Nanobody mutations against a GIY-YIG nuclease family protein

Target, a GIY-YIG nuclease family protein: MQKAGFVYIMTTITNSVLYVGVTSTLSQRVWQHRTKYYPNCFTAKYNCVKLVYYYRFDTIAEAIAGEKRLKSRSRAFKIVLIKKRNPDWKDLWEEINE

Starting nanobody (VHH): QVQLVESGGGLVQPGGSLRLSCAASGFTLSNTVMTWVRQAPGKGPEWIATINQKSYKLYDDSTKGRFTISRDNAKNTLYLQMTSLKPEDTALYYCAKVDPSGYIRLLLRGDYRGPGTQVTVSS

Here is the predicted structure of the unmutated complex.
Amino acid sequence: MQKAGFVYIMTTITNSVLYVGVTSTLSQRVWQHRTKYYPNCFTAKYNCVKLVYYYRFDTIAEAIAGEKRLKSRSRAFKIVLIKKRNPDWKDLWEEINE
Amino acid sequence: QVQLVESGGGLVQPGGSLRLSCAASGFTLSNTVMTWVRQAPGKGPEWIATINQKSYKLYDDSTKGRFTISRDNAKNTLYLQMTSLKPEDTALYYCAKVDPSGYIRLLLRGDYRGPGTQVTVSS
């Protein structure tokens, strides 16, 4: 079966630092960020442990392209994107953790 | 060879406390991400808590404030201190070494977990 890909945004509890990522295994990758499984990576160092945005693409290749486009956009653009679907900046972990 | 052996379970009254231990051999606990998981009869596995190499701790909301994960590096032993126990905490509790995939369903494979210790909370 062809696997979906996800573009996602992690942030700090105070919503101060944004991290854009891409994965085919959203729940697993977000869990790794939340637990700081890789303690020396960006999200662990800057405490980006809250998931605030994700978008599903039909394929991982499309998700990779989407991640590149999103990374090239301004912080202001990313904030607008987040607020459109998550205006209260809630942690979306419980939503994806099945 | 990696081996994990849990202990400290038993029968306890609601409101009671227990301390679970997980003795590790074949690897250094403080160099890995360790986790506690429980499984009640007829339910899927439930993640409880994680401690990383730098002692960063994360807890599931259902047990937050009641359960504390810790480790003793000198004894190569992981702990779960449980307080204010409820009947819904009744389960088989096991510790697991989290592999690089970090996926919780993989933690049920015997290569990376112990046999578990039973906790029964009953009046």
């Amino acid at each position: 079966m062809q696997k979906a890909g996800f573009v996602y945004i992690m942030t700090t509890i105070t919503n101060s630092v944004l991290y854009v990522g891409v994965t085919s295994t959203l729940s697993q990758r977000v869990w790794q960020h939340r637990t700081k499984y890789y303690p020396n990576c960006f999200t662990a160092k800057y405490n980006c442990v809250k998931l605030v945005y994700y978008y599903r693409f039909d394929t991982i290749a499309e998700a990779i392209a989407g991640e590149k486009r999103l990374k090239s956009r301004s912080r202001a653009f990313k904030i607008v994107l987040i607020k459109k679907r998550n205006p209260d900046w809630k942690d979306l972990w419980e939503e994806i953790n099945e | 060879q990696v081996q994990l052996v849990e202990s400290g379970g038993g029968l306890v009254q609601p409101g009671g406390s227990l301390r679970l231990s997980c003795a590790a051999s074949g690897f250094t606990l403080s160099n890995t991400v360790m986790t506690w998981v429980r499984q009640a009869p007829g339910k899927g596995p439930e993640w409880i808590a994680t401690i990383n190499q730098k002692s960063y701790k994360l807890y599931d909301d259902s047990t937050k404030g009641r359960f504390t994960i810790s480790r003793d590096n000198a004894k190569n032993t992981l702990y779960l201190q449980m307080t204010s126990l409820k009947p819904e905490d009744t389960a088989l509790y096991y510790c697991a070494k989290v592999d690089p995939s970090g996926y919780i369903r993989l933690l049920l494979r015997g290569d990376y977990r112990g046999p578990g210790t039973q906790v029964t909370v009953s009046s």

The site on the target is a helix bearing Q28, W31, Q32, R34 and T35, together with the loop that follows it from K36. The binder's CDR2 lies along target R34, T35, K36 and P39, and CDR1 touches target Y37. CDR3 rests against target Q28, W31 and Y37 and adds hydrogen bonds from its backbone. Numbering is sequential along each chain and follows no antibody scheme. All mutations are in the binder, and each mutant is built on and compared with the incumbent, the best design so far. Every structure and binding effect here is predicted by computation, and none is measured at the bench.

Mutant 1. Y56→K replaces a CDR2 ring that lies against target T35 and K36. The mutation is computed to be strongly unfavorable. No reliable binding pose emerges. A flexible lysine probably covers this surface less well than a flat ring, and it brings a positive charge close to target K36.

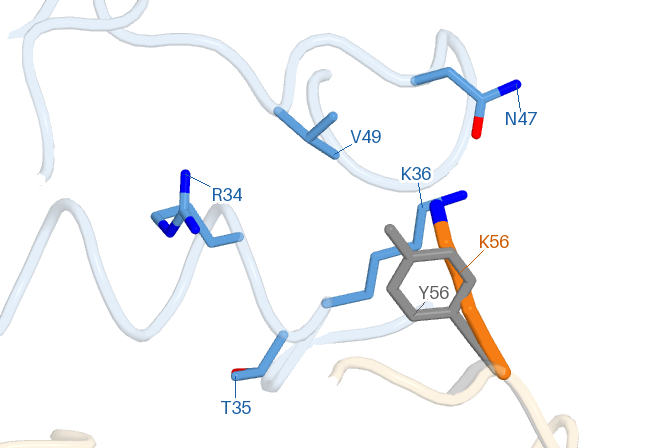
Y56→K laid onto the earlier pose, with the old side chain in gray, the new one in orange, and target residues including R34, T35 and K36 in blue. Each close-up shows one of several predicted models, with close polar atoms joined by dashes; the text follows the consensus of the predictions, so the two can differ.

Mutant 2. L58→P changes the CDR2 leucine that rests on target R34. This is computed to be very unfavorable, and the binder's placement becomes uncertain. Proline has less reach than leucine and lacks a backbone NH, so it may both lose the contact and distort the local backbone.

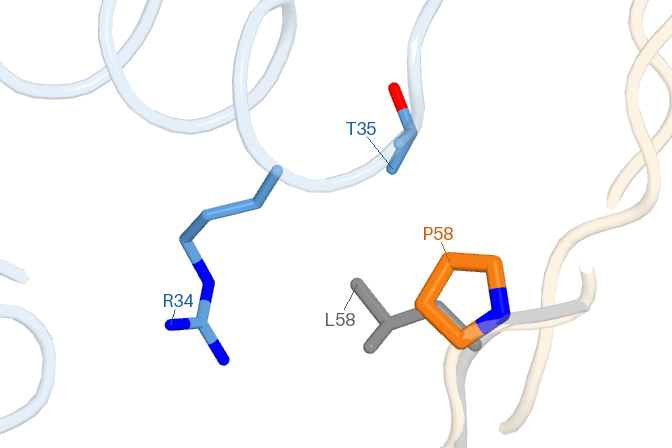
L58→P on the earlier pose, beside target R34 and T35.

Mutant 3. N52→A removes a CDR2 amide that touches target K36 and hydrogen-bonds to its backbone. The result is computed to be strongly unfavorable, with no dependable pose. Alanine's methyl group cannot make that bond, which likely helps hold CDR2 in register with the target loop.

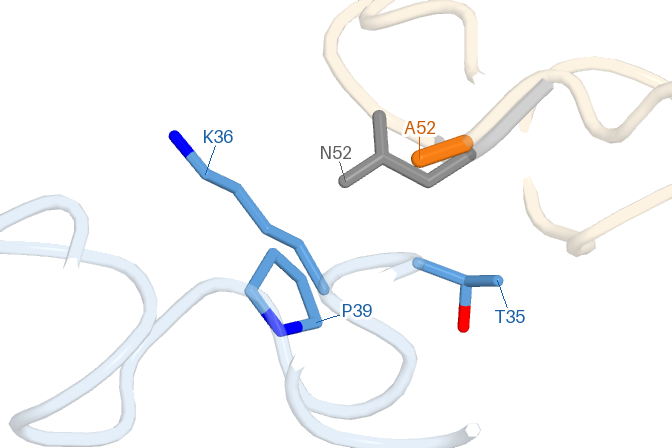
N52→A on the earlier pose, with target T35, K36 and P39.

Mutant 4. V98→M lengthens a CDR3 residue that contacts target W31 and Y37 and bonds to Y37 through its own backbone. The mutation is computed to be favorable, and this mutant becomes the incumbent. M98 keeps the W31 contact and the bond, while binder P100 takes up packing against target Y37. Two backbone hydrogen bonds disappear, from binder D99 to target Y37 and from binder S101 to target Q32. A better nonpolar fit around the two target rings may outweigh their loss.

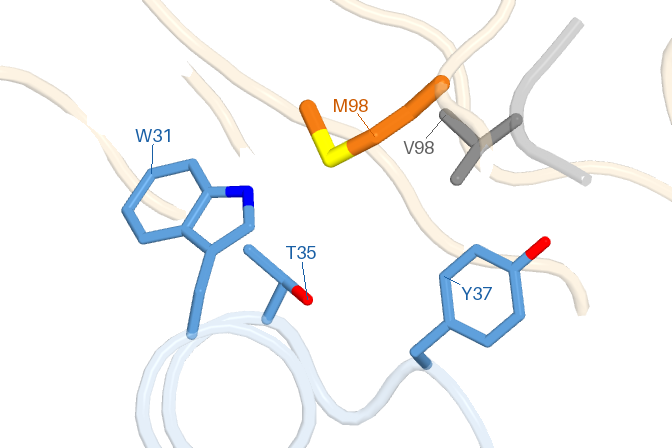
V98→M among target W31, T35 and Y37.

Mutant 5. K54→A shortens a CDR2 lysine that, in the incumbent, leans on target P39 and hydrogen-bonds to target N40. The change is computed to be unfavorable by a wide margin. The complex has no well-defined pose, which suggests that lysine's long stem and polar tip help secure this end of the loop.

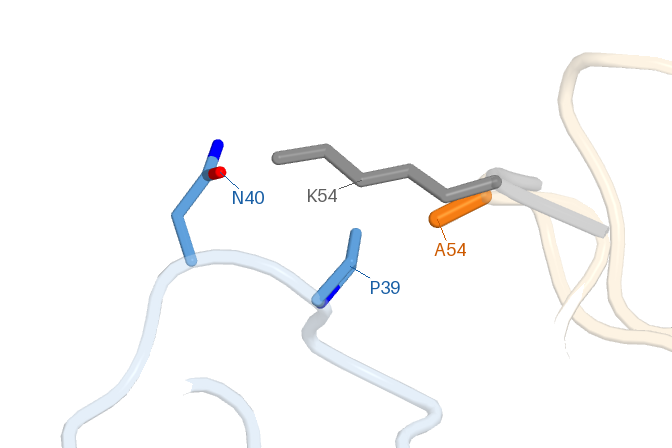
K54→A on the earlier pose, near target P39 and N40.

Mutant 6. T50→S takes a methyl group from the CDR2 residue touching target T35. It is computed to be unfavorable, and the pose is uncertain. Since serine retains the hydroxyl, the likely loss is the packing or shape that the methyl supplies.

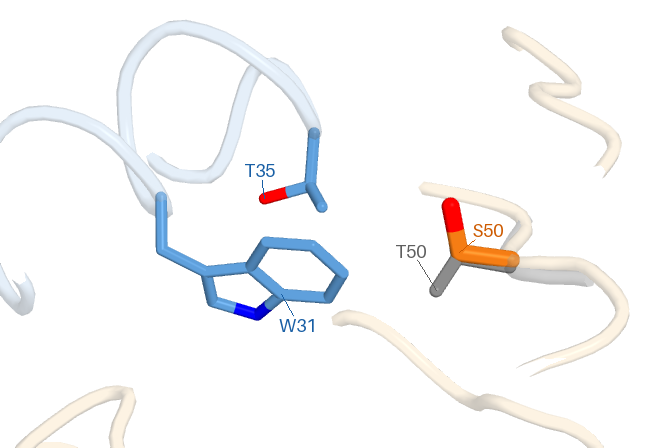
T50→S with target W31 and T35.

Mutant 7. Y56→R puts arginine in place of the ring covering target T35 and K36. This mutant is computed to be strongly unfavorable and cannot be placed reliably. Lysine and arginine fare alike here, consistent with a need for ring packing, repulsion from target R34 and K36, or both.

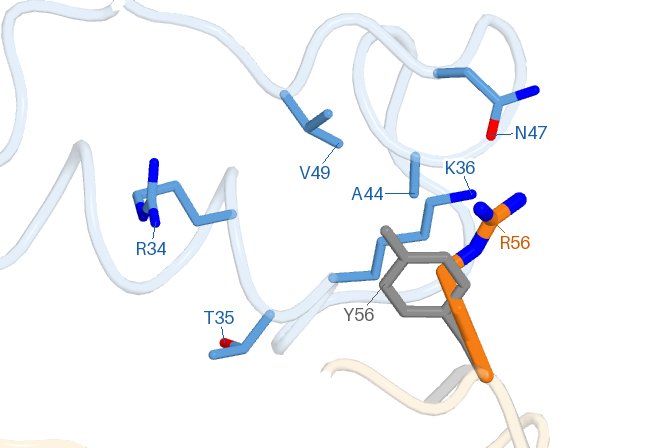
Y56→R on the earlier pose, with target residues including R34, T35 and K36.

Mutant 8. Q53→F/S101→G alters two loops. In CDR2, Q53 bonds to the backbone of target Y37 and touches target P39, while in CDR3, S101 only grazes target Q28. The pair is computed to be very unfavorable, leaving no trustworthy pose. Phenylalanine's inability to make the glutamine's hydrogen bond is a plausible cause, but glycine could also loosen CDR3, and the two effects cannot be separated.

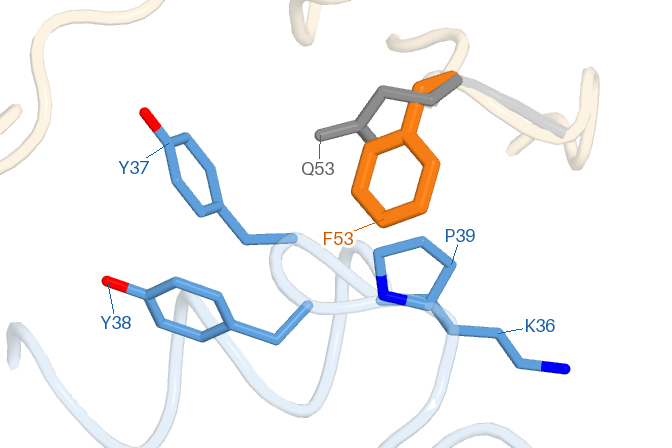
Q53→F on the earlier pose, along target K36, Y37, Y38 and P39.

Mutant 9. I104→R exchanges a nonpolar side chain for a charged one at a CDR3 position with no lasting target contact. The mutation is computed to be strongly favorable and is carried forward. R104 makes no persistent contact either, so the contacts do not explain the gain.

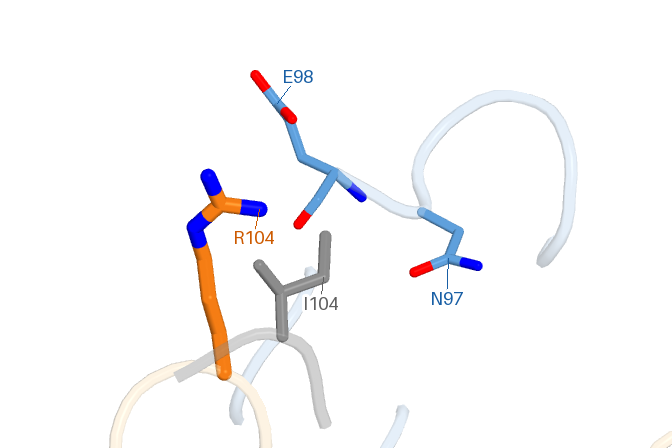
I104→R with target N97 and E98.

Mutant 10. T50→Y introduces a large ring where threonine meets target T35. It is computed to be unfavorable. Y50 reaches target W31 and T35 and hydrogen-bonds to both the side chain and backbone of T35. However, binder W47 loses its contact with target W31, binder N52 stops packing against target K36, and binder Q53 loses its bond to target Y37. The ring appears to make room for itself at its neighbors' expense.

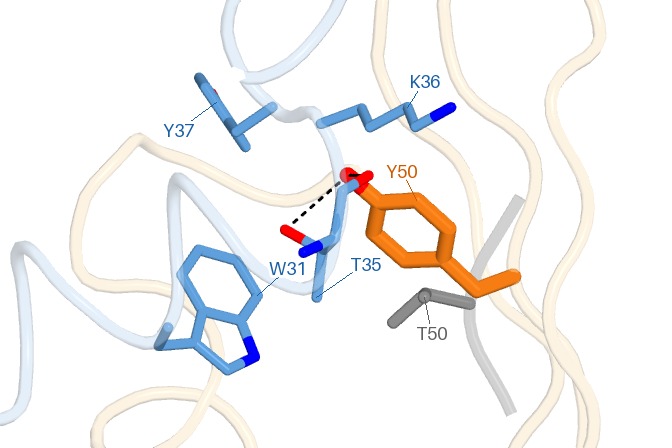
T50→Y beside target W31, T35, K36 and Y37.

Mutant 11. D99→E/R104→P changes two CDR3 residues, of which D99 just brushes target Y37 and R104 has no stable partner. Together they are computed to be favorable, and both enter the incumbent. E99 remains marginal to the interface, whereas P104 sits against target W31 and W93. Proline rings pack well on aromatic faces and can stiffen a loop, making P104 the likelier contributor, although neither mutation is tested alone.

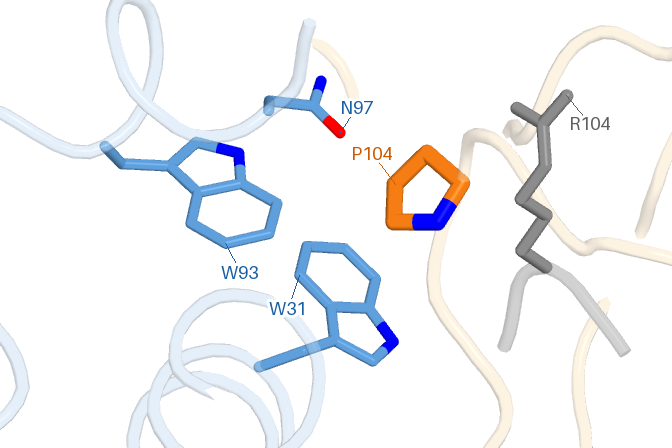
R104→P with the old binder laid onto the new pose, near target W31, W93 and N97.

Mutant 12. V33→I adds one carbon to the CDR1 residue resting on target Y37. The addition is computed to be strongly unfavorable, and no convincing pose is found. The space beside Y37 may be too snug for anything larger than valine.

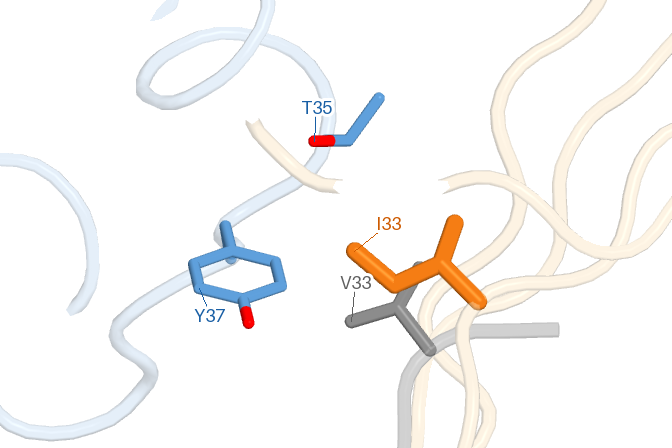
V33→I next to target T35 and Y37.

Mutant 13. K54→A/Y103→G removes the lysine that engages target P39 and N40, along with a CDR3 ring that now spans target S27, Q28, W31 and W93. The combination is computed to be unfavorable. A54 has no sustained contact and G103 only skims target W31, although binder S101 gains a backbone bond to target Q28. Lost packing is the probable cost. The share due to Y103→G is unclear, since K54→A alone carries a large penalty in an earlier incumbent.

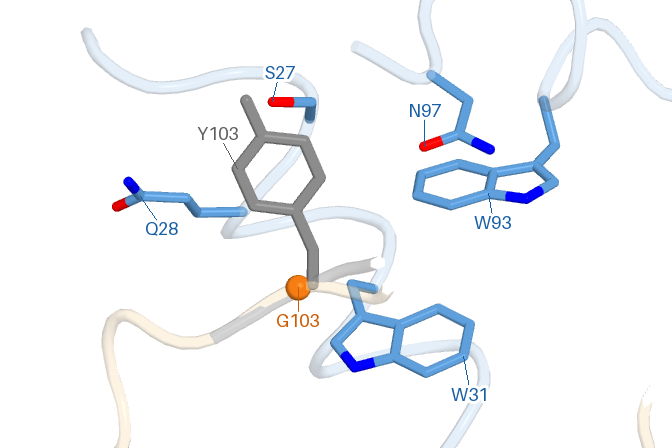
Y103→G with target S27, Q28, W31, W93 and N97.

Mutant 14. L58→Q places a polar amide where leucine now contacts target W31 and R34. This is computed to be very unfavorable. Q58 lies instead against target T35 and K36 and bonds to K36. Binder W47 gains target T35, and binder Y56 trades T35 for target A44. Binder N52 loses its packing on target K36, and binder Q53 its bond to target Y37. The pattern suggests that CDR2 slips out of register without its nonpolar anchor.

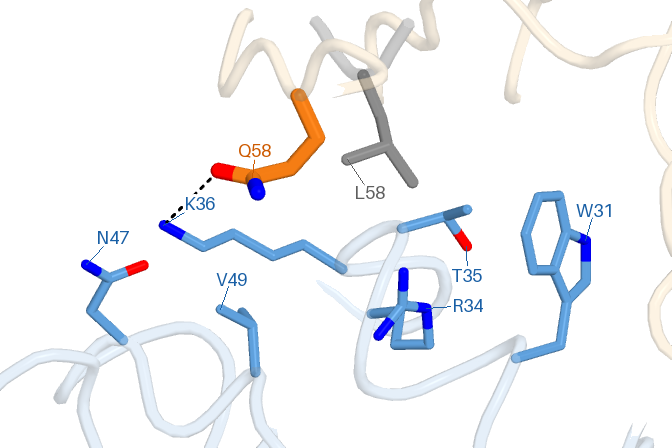
L58→Q with target residues including W31, R34, T35 and K36.

Mutant 15. P104→Y substitutes an aromatic side chain for the proline lying against target W31 and W93. The swap is computed to be unfavorable. Y104 retains only the W31 contact, so the compact proline probably fits the pair of tryptophans better, or shapes the loop to meet both.

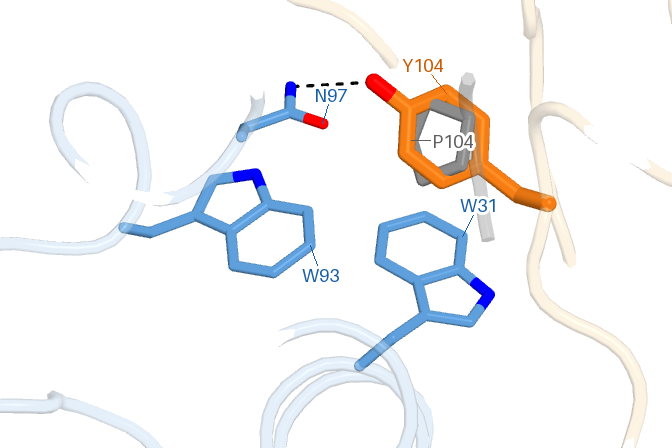
P104→Y near target W31, W93 and N97.

Mutant 16. R105→K keeps the positive charge on a CDR3 residue that touches target E98. The mutation is computed to be favorable and joins the incumbent. K105 contacts both target N97 and E98. Its slimmer tip may settle more easily against the target's acidic C-terminal end while still complementing the charge.

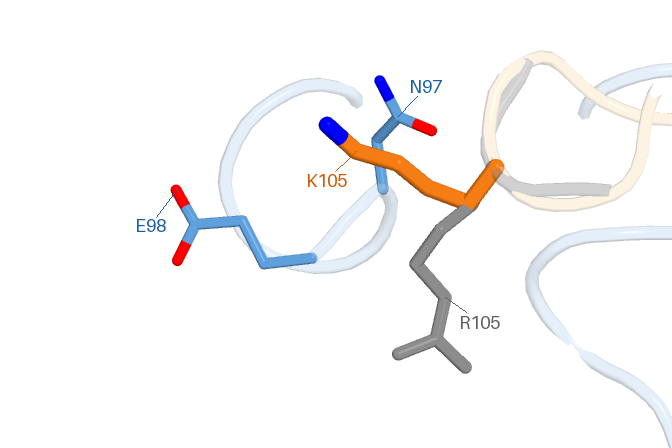
R105→K beside target N97 and E98.

Mutant 17. L58→E puts a negative charge at the position contacting target W31 and R34. It is computed to be strongly unfavorable, with no reliable pose. Glutamate might seem a natural partner for R34, but the proline, glutamine and glutamate results all suggest that this spot needs leucine's nonpolar bulk against the tryptophan ring and the arginine's stem.

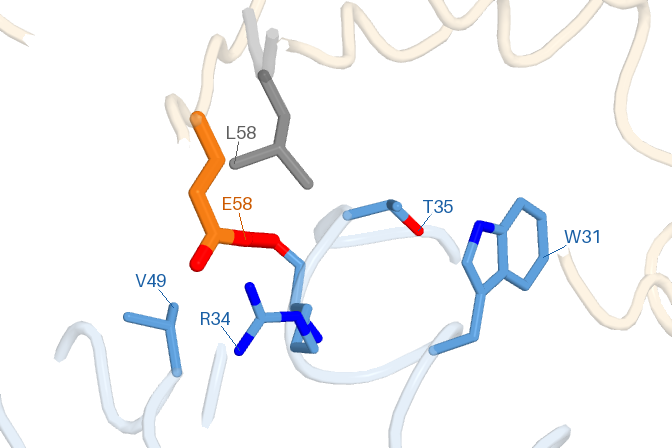
L58→E with target W31, R34, T35 and V49.

The best design is mutant 16, which carries V98→M/D99→E/I104→P/R105→K and is computed to be far more favorable than the start, with a confidently predicted interface.

Final sequence: QVQLVESGGGLVQPGGSLRLSCAASGFTLSNTVMTWVRQAPGKGPEWIATINQKSYKLYDDSTKGRFTISRDNAKNTLYLQMTSLKPEDTALYYCAKMEPSGYPKLLLRGDYRGPGTQVTVSS

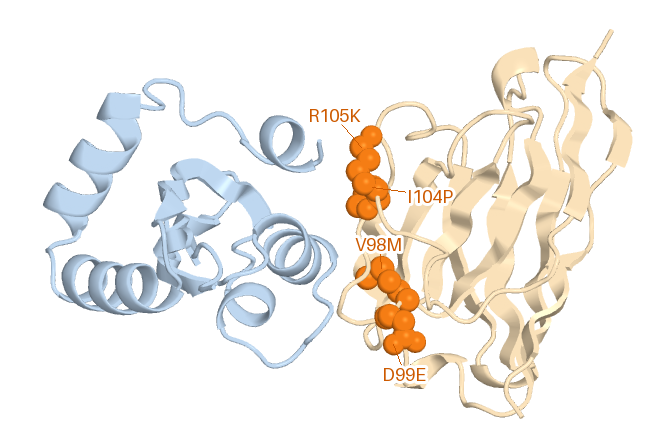
The whole final complex, with the target in pale blue, the binder in pale orange and side chains that differ from the start as orange spheres.

The predictions favor a binder that holds the target's helix end and adjoining loop with closely fitted side chains. On the binder, that means valine at 33 against target Y37, threonine at 50 against T35, an aromatic ring at 56 over T35 and K36, and leucine at 58 against W31 and R34. Binder N52 and Q53 supply amides that bond to the target loop's backbone, and binder K54 reaches target P39 and N40.

The predicted gains all come from CDR3. The favored arrangement surrounds target W31 with binder framework residue W47, a flexible nonpolar M98, and the rings of Y103 and P104, which also reach target W93. Binder P100 covers target Y37, and a lysine at binder position 105 meets target N97 and E98. The predictions argue against positive charge at binder position 56, proline or polar residues at 58, removing the polar side chains at 52 and 54, enlarging 33, and resizing 50 in either direction. In these models, a new hydrogen bond does not pay when it comes with the loss of established neighboring contacts.